A patch of protein that mixes greasy side chains with charged ones poses a double problem: a binder must cover the hydrocarbon while giving each charge it buries a partner in place of water. The target here, a segment of a bacterial 6-phospho-beta-glucosidase, offered such a patch to a nanobody.

Target sequence: MSQKLKVVTIGGGSSYTPELLEGFIKRYHELPVSELWLVDVEGGKAKLDIIFDLCQRMIDNAGVPMKLYKTLDRREALKDADFVTTQLRVGQLPARELDERIH

Starting nanobody: QVQLVESGGGLVQPGGSLRLSCAASRSLSSFLGVGWYRQAPGKERESVASHFSRGKTAYADSVKGRFTISRDNAKNTVYLQMNSLKPEDTAVYYCTTIILSNLDPSWGQGTQVTVSS

Predicted complex (target, then binder):
């Protein structure tokens, strides 16, 4: 009856990703994101790994049935995604952009 | 800004049916979806049903099999068909946009549903 959502975050190694995740956790009942993918490029891998570990601890502490993934391969992540978000850097200002149009 | 107007509430006997409507002032395509919430007296507002922009739906366990959410894009309107109503369904029903980054989604004014003998 209730359908589950796959969300992909491009630039998932962003220091803003934990805030995005907290929002998903709080709203799980209305927005059942059961699969969240953090995607970055090779140059962002170290920060992606750190952010992933933090986000995994947040999910474990909250007890929501959300599976967390990380990858450098955006094609793998985007397969069957319901929504895509982006974490853009514009000059010296961090930015978060939501692109709710799907692939 | 989007404005939402709920309608279709009323008084109904247990086992009855109602269809709620949520008319939006503009296209809902820029949001993740539209959700119905309800708030009974003395209780916190709870999610009832969600219709996401790509067609997936989600329901609270208490309404599964009885309520159906649907969307008419041509009319910018979302519907909640409520069947087999129970006294426990008595509440003010609100529709709202579903968004990720905003703290305050757009809410409608609400429509009262009362299920009583």
């Amino acid at each position: 009856m209730s359908q589950k959502l796959k969300v992909v975050t491009i630039g998932g190694g962003s220091s803003y990703t934990p805030e995005l995740l907290e929002g998903f956790i709080k709203r799980y009942h209305e927005l059942p994101v059961s699969e969240l993918w953090l995607v970055d490029v090779e140059g962002g891998k170290a920060k992606l790994d750190i952010i992933f570990d933090l986000c995994q601890r947040m999910i474990d502490n909250a007890g929501v049935p959300m599976k967390l993934y990380k990858t450098l391969d955006r094609r793998e992540a985007l397969k069957d995604a319901d929504f895509v978000t982006t974490q853009l850097r514009v000059g010296q200002l961090p930015a978060r952009e939501l692109d709710e149009r799907i692939h | 800004q989007v404005q939402l107007v709920e309608s279709g509430g009323g008084l109904v006997q247990p086992g009855g049916s109602l269809r709620l409507s949520c008319a939006a002032s503009r296209s809902l395509s820029s949001f993740l979806g539209v959700g119905w919430y309800r708030q009974a007296p003395g209780k916190e507002r709870e999610s009832v049903a969600s219709h996401f922009s790509r067609g997936k739906t989600a329901y609270a366990d208490s309404v599964k099999g009885r309520f159906t959410i649907s969307r008419d894009n041509a009319k910018n309107t979302v519907y909640l068909q409520m069947n087999s109503l129970k006294p426990e369904d008595t509440a003010v029903y609100y529709c709202t946009t579903i968004i990720l980054s905003n703290l305050d989604p757009s809410w409608g004014q609400g429509t009262q549903v009362t299920v009583s003998s």

Every verdict on binding came from a prediction of the interface, so structures and outcomes alike were computed, not measured. Residues are numbered sequentially along each chain, without an antibody scheme.

At the start, binder Leu32 in CDR1 and Phe52 in CDR2 together covered target Leu5, Leu31, Pro32 and Phe83. Binder Lys56 formed a salt bridge with target Asp82, framework Tyr37 hydrogen-bonded to target Glu30, and the CDR3 backbone bonded to target Arg27. Each step began from the best design so far.

With Gly33Gln and Arg54Ser, the first step, the binder likely ranked above the starting design, and both substitutions were kept. Binder Arg54 had rested against target Asp82 and Ile102, whereas the short serine hydrogen-bonded to Asp82. The new Gln33 only grazed target Glu30 and Leu31. The pose shifted, and binder Tyr37 and Ser50 lost their hydrogen bonds to target Glu30, so the serine's bond was just one possible source of the gain.

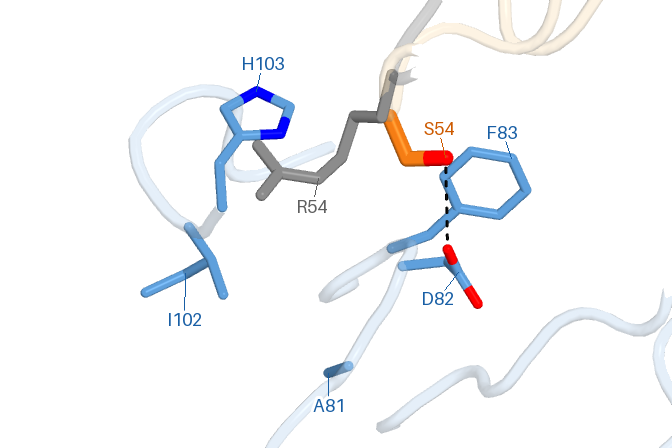
Arg54Ser beside target Asp82 and Ile102, with the old side chain gray, the new one orange and target residues blue. Throughout, dashed lines are the polar contacts of just the one model drawn; only those that persist from model to model count as bonds in the text.

Under Phe52Tyr and Tyr59Ser, the predicted affinity hardly moved, and neither was kept. Binder Tyr52 covered target Gln3, Leu5, Leu31 and Pro32 just as phenylalanine had, suggesting room for a hydroxyl. Binder position 59 merely brushed target Met1 with either side chain.

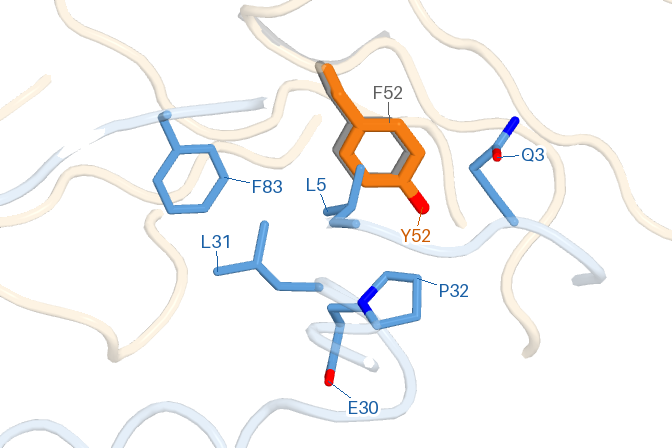
Phe52Tyr among target Gln3, Leu5, Leu31 and Pro32.

According to the prediction, the variant with Ser50Asp and Leu100Phe bound far worse than the best design so far. It could not be placed reliably, so only the old contacts offered clues. Binder Leu100 had lain against target Thr85, Arg96 and Glu97, and binder Ser50 had skimmed target Met1. A rigid ring may have fitted badly, or the new charge may have lacked a partner.

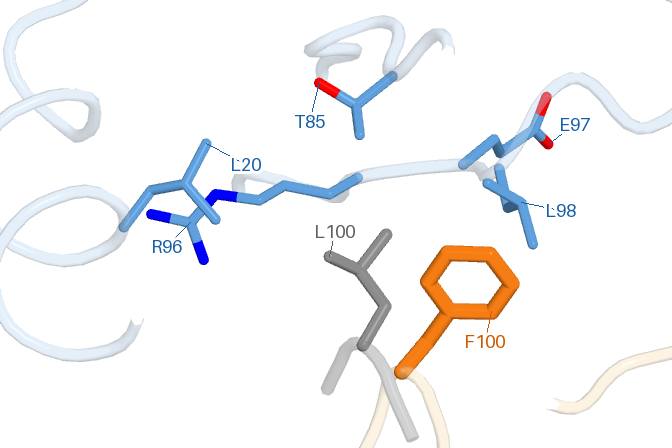
Leu100Phe, laid onto the earlier pose, near target Thr85, Arg96 and Glu97.

With Thr57Gln, Ala58Met, Leu103His and Pro105Ala, the binder likely ranked far below the best design so far, and its pose was uncertain. Binder Leu103 had covered target Gly23 and Phe24. A glycine leaves a hollow on a helix that leucine can fill, and the more polar histidine may have suited it poorly, although any of the four substitutions could have contributed.

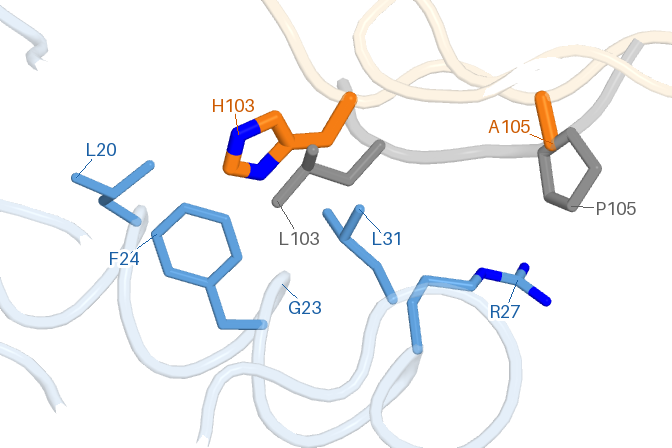
Leu103His and Pro105Ala, laid onto the earlier pose, by target Gly23, Phe24 and Arg27.

Under Gln33Asp and Lys56Asn, the computed affinity fell steeply, and no dependable pose emerged. Binder Lys56 had both paired with target Asp82 and bonded to the backbone of target Lys4. Asparagine lacks its charge and reach, while the new aspartate may have been repelled by target Glu30.

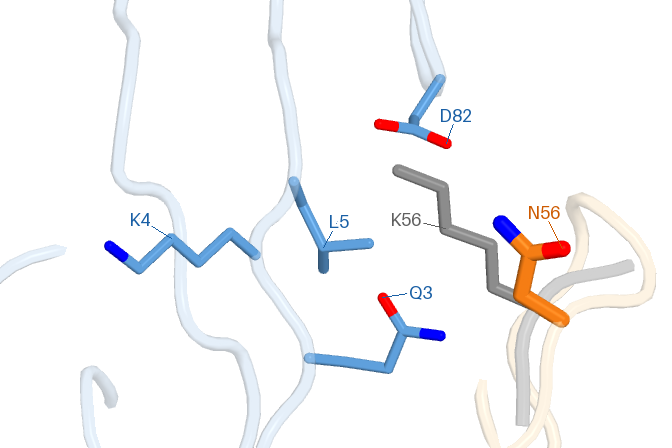
Lys56Asn, laid onto the earlier pose, with target Lys4 and Asp82.

The variant with Ser29Phe and Leu100Gly was predicted to bind worse than the best design so far. Binder Phe29 found no lasting contact, and Gly100 exchanged the leucine's packing for a backbone hydrogen bond with target Thr86. The pose shifted, taking binder Leu32 off target Leu31 and Phe83, a loss the new contacts apparently did not repay.

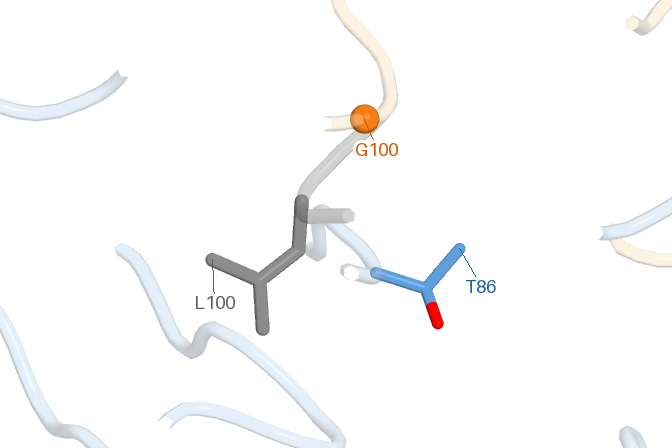
Leu100Gly by target Thr86, with the old binder laid onto the new pose.

With Leu32Tyr, Ser53Phe, Tyr59Gln and Pro105His, the binder likely ranked below the best design so far. Its Tyr32 reached target Phe24 but left Leu98, its His105 added target Glu30, and its Phe53 scarcely met target Phe83. Binder Asp104 lost a salt bridge with target Arg27. These mixed changes did not clearly explain the decline.

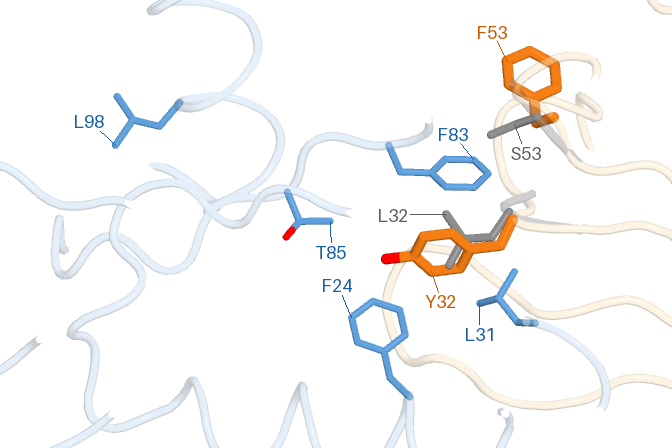
Leu32Tyr and Ser53Phe near target Phe24, Leu31 and Phe83.

Under Ser53Val, Tyr59Ser, Leu100Ala and Pro105Leu, the predicted affinity moved upward, and all four were carried forward. Binder Val53 settled against target Phe83, which serine had only grazed, and binder Leu105 extended the proline's contact with target Arg27 to Glu30. Charged side chains have hydrocarbon stems, so leucine can pack along them. Binder Tyr37 also regained its bond to target Glu30. Binder Ala100 made no steady contact and the Asp104 salt bridge disappeared, so neither that bridge nor the packing of Leu100 seemed essential.

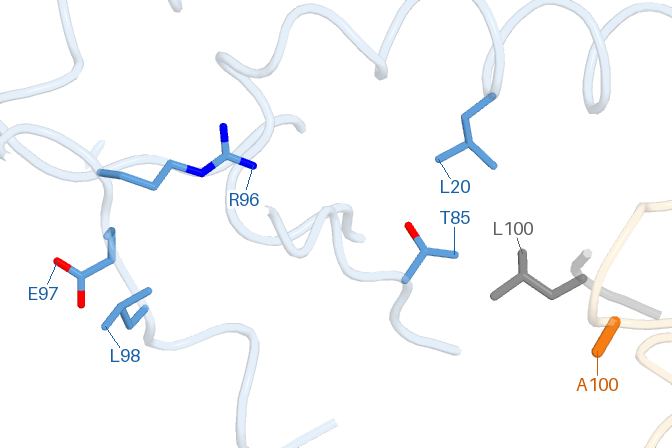
Leu100Ala with target Thr85, Arg96 and Glu97.

According to the prediction, the variant with Leu32Phe, Ser50Tyr, Phe52Ile and Leu103Tyr bound far worse than the best design so far. No trustworthy pose was found. The binder's two leucines had covered target Leu31, Phe83, Gly23 and Phe24. Rings may have crowded those sites, while isoleucine removed the flat face that had lain over target Leu5 and Pro32.

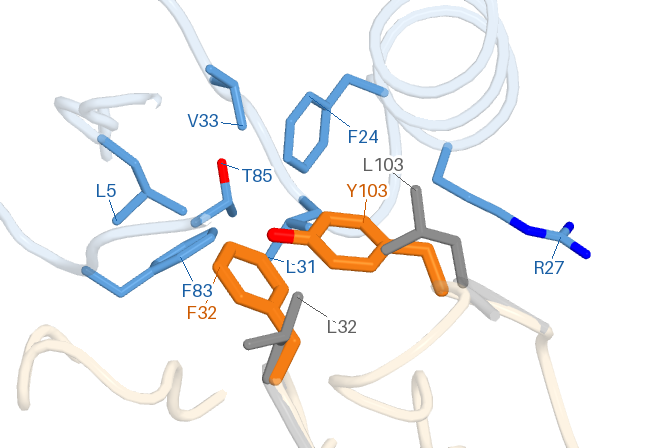
Leu103Tyr and Leu32Phe, laid onto the earlier pose, near target Phe24, Leu31 and Phe83.

With Leu32Ile and Thr57Ile, the binder likely ranked far below the best design so far. Its Ile32 still met target Leu31 and Phe83, and its Ile57 kept the backbone bond to target Gln3, so local contacts did not explain the drop. Farther off, binder Tyr37 lost hold of target Glu30, perhaps because the new shapes subtly altered the fit.

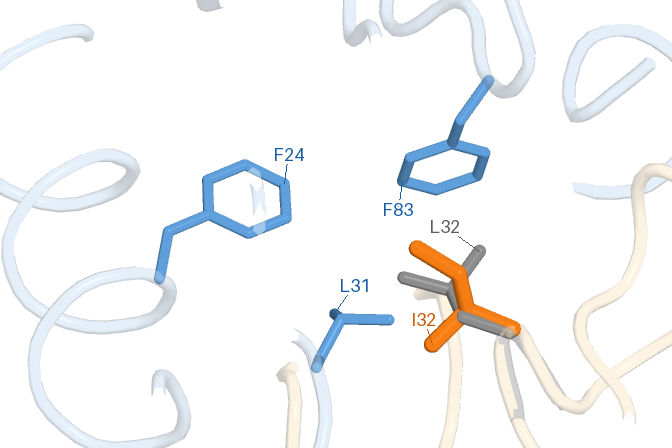
Leu32Ile by target Leu31 and Phe83, with the old binder laid onto the new pose.

Under Val53Phe, Ser54Tyr, Leu103Asp and Leu105Phe, the modelled affinity dropped sharply. The nanobody took a different pose, its residue 103 leaving target Gly23 and Phe24 for hydrogen bonds with target Ser14 and Ser15 and a salt bridge with Lys47. A carboxylate probably suited the old nonpolar spot badly, and attractive bonds elsewhere were no evidence of a better interface.

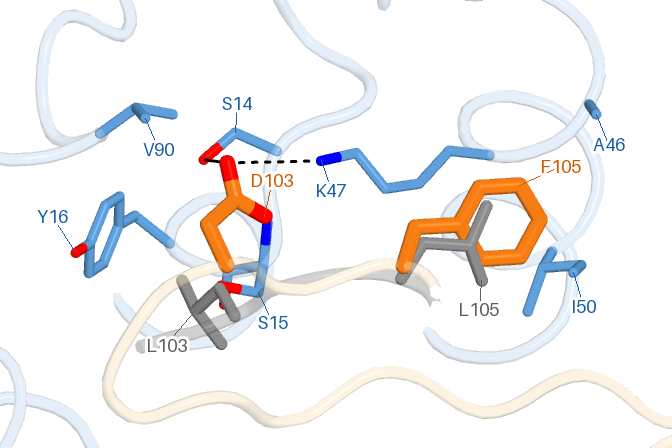
Leu103Asp and Leu105Phe near target Ser14, Ser15 and Lys47, with the old binder laid onto the new pose.

The variant with Ala58Phe and Leu105Pro was predicted to bind far worse than the best design so far, and its placement was unreliable. Binder Ala58 had sat against target Met1 and Gln3, where a ring may not have fitted. Proline at 105 had been tolerated earlier, which cast more suspicion on the phenylalanine, though losing the leucine could also have mattered.

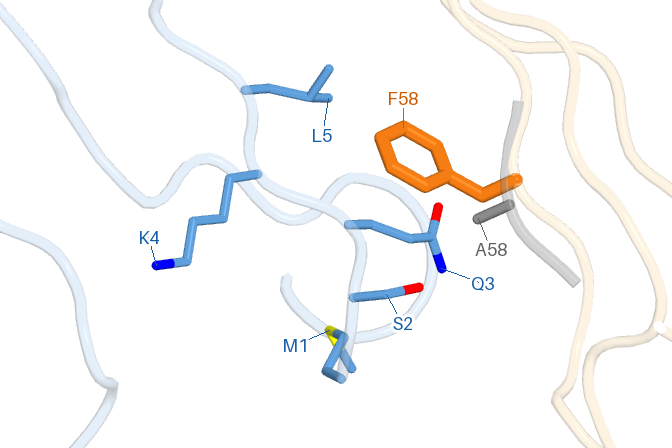
Ala58Phe beside target Met1, Ser2 and Gln3.

With Ser54Arg and Ser59Tyr, both returns to starting residues, the binder likely ranked far below the best design so far. Arginine touched target Asp82 but neither kept the serine's hydrogen bond nor formed a salt bridge: neighbouring opposite charges need not pair. Binder Tyr59 made no steady contact, and Tyr37 lost its bond to target Glu30. Together with the first step, this suggested a preference for serine at 54 without isolating it.

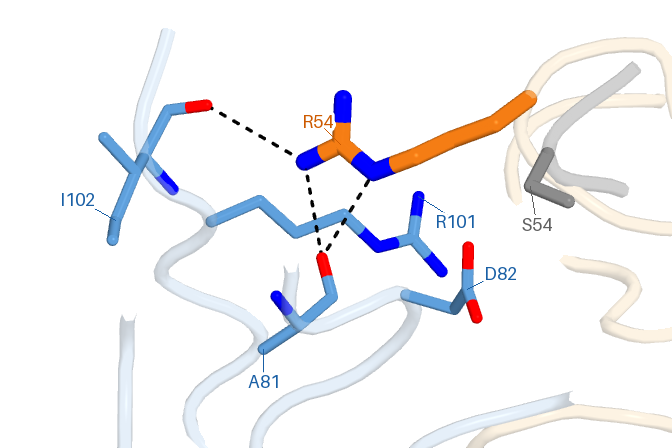
Ser54Arg next to target Asp82 and Ile102.

Under Phe52Tyr and Val53Ile, the predicted affinity rose, and both were kept. The partners were unchanged, with binder Tyr52 on target Gln3, Leu5, Leu31 and Pro32, and binder Ile53 on target Phe83. Isoleucine's extra carbon may have filled the space better, but neither substitution was tried alone.

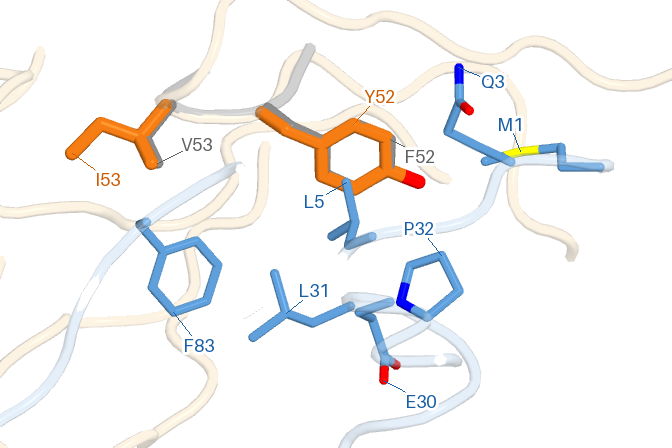
Phe52Tyr and Val53Ile with target Leu5, Leu31, Pro32 and Phe83.

According to the prediction, the variant with Tyr52Trp, Lys56Arg, Asp104Asn and Leu105Phe bound far worse than the best design so far. It had no convincing pose. Although the substitutions looked conservative, three enlarged side chains already in contact, and arginine may have been unable to copy the lysine's geometry between target Lys4 and Asp82.

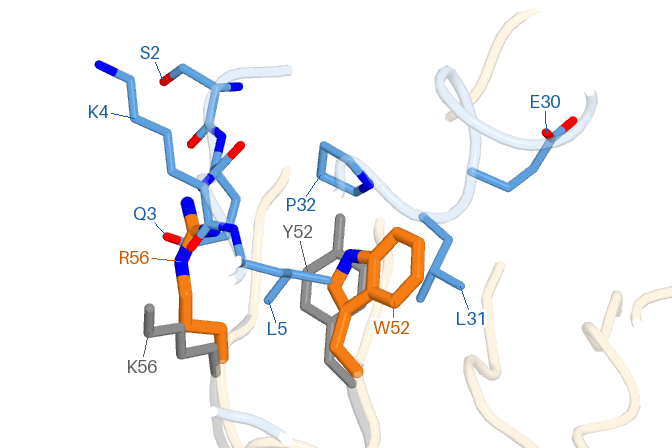
Tyr52Trp and Lys56Arg, laid onto the earlier pose, near target Gln3, Lys4, Leu5 and Pro32.

With Tyr52Asp and Ser59Trp, the binder likely ranked far below the best design so far, and it could not be positioned with confidence. Aspartate replaced a ring facing target Leu5, Leu31 and Pro32, which offer a charge nothing in return for shedding water. The bulky tryptophan near target Met1 may have added to the cost.

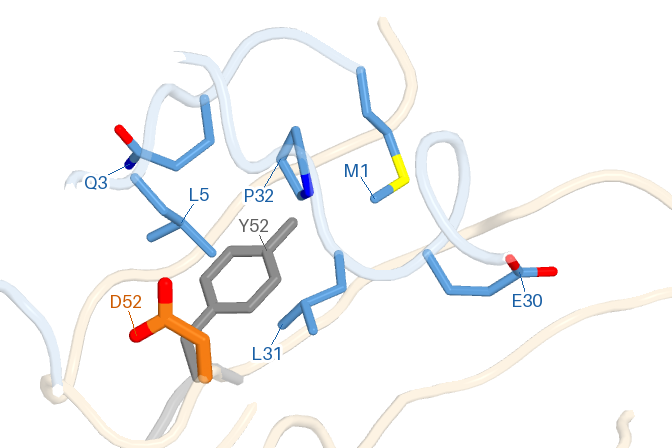
Tyr52Asp, laid onto the earlier pose, facing target Leu5, Leu31 and Pro32.

Under Tyr52Val and Ala58Val, the expected affinity fell a long way, leaving the pose unresolved. Valine, though nonpolar, was probably too short to span target Leu5, Leu31 and Pro32 as the ring had, while at binder position 58 its branch may have crowded target Met1.

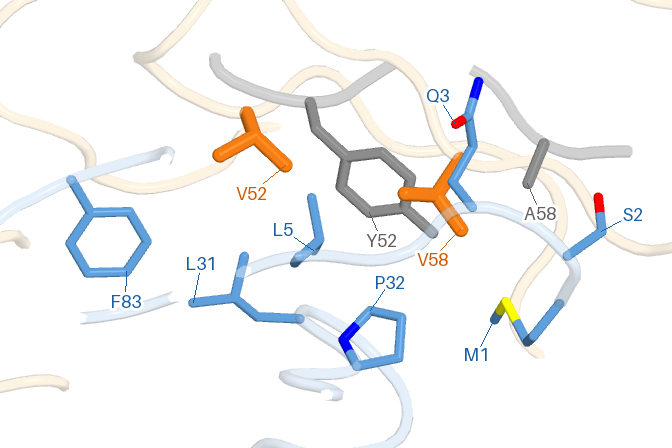
Tyr52Val and Ala58Val among target Met1, Leu5, Leu31 and Pro32.

The best design overall came from the step that introduced Phe52Tyr with Val53Ile, and it was predicted to bind far better than the start. Its net substitutions were Gly33Gln, Phe52Tyr, Ser53Ile, Arg54Ser, Tyr59Ser, Leu100Ala and Pro105Leu.

Final nanobody: QVQLVESGGGLVQPGGSLRLSCAASRSLSSFLQVGWYRQAPGKERESVASHYISGKTASADSVKGRFTISRDNAKNTVYLQMNSLKPEDTAVYYCTTIIASNLDLSWGQGTQVTVSS

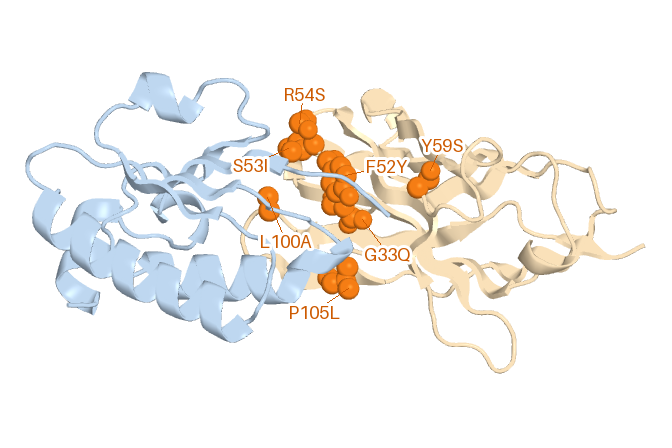
The final complex, with the target pale blue, the binder pale orange and side chains that differ from the start as orange spheres.

The predictions favored a closely fitted nonpolar centre: binder Leu32 on target Leu31 and Phe83, tyrosine or phenylalanine at binder 52 over target Leu5 and Pro32, and isoleucine or valine at binder 53 against target Phe83. In CDR3 they favored Leu103 on target Gly23 and Phe24, with binder Ile98 and Leu105 along target Arg27 and Glu30. Polar partners completed the interface, with binder Ser54 and Lys56 meeting target Asp82, binder Tyr37 meeting target His29 and Glu30, and the backbone of binder Thr57 meeting target Gln3.

Because substitutions always came in groups, the warnings remained inferences. The predictions disfavored variants that replaced binder Leu32, Lys56 or Leu103, enlarged Ala58, put an aliphatic residue or tryptophan at 52, or brought aspartate into the interface.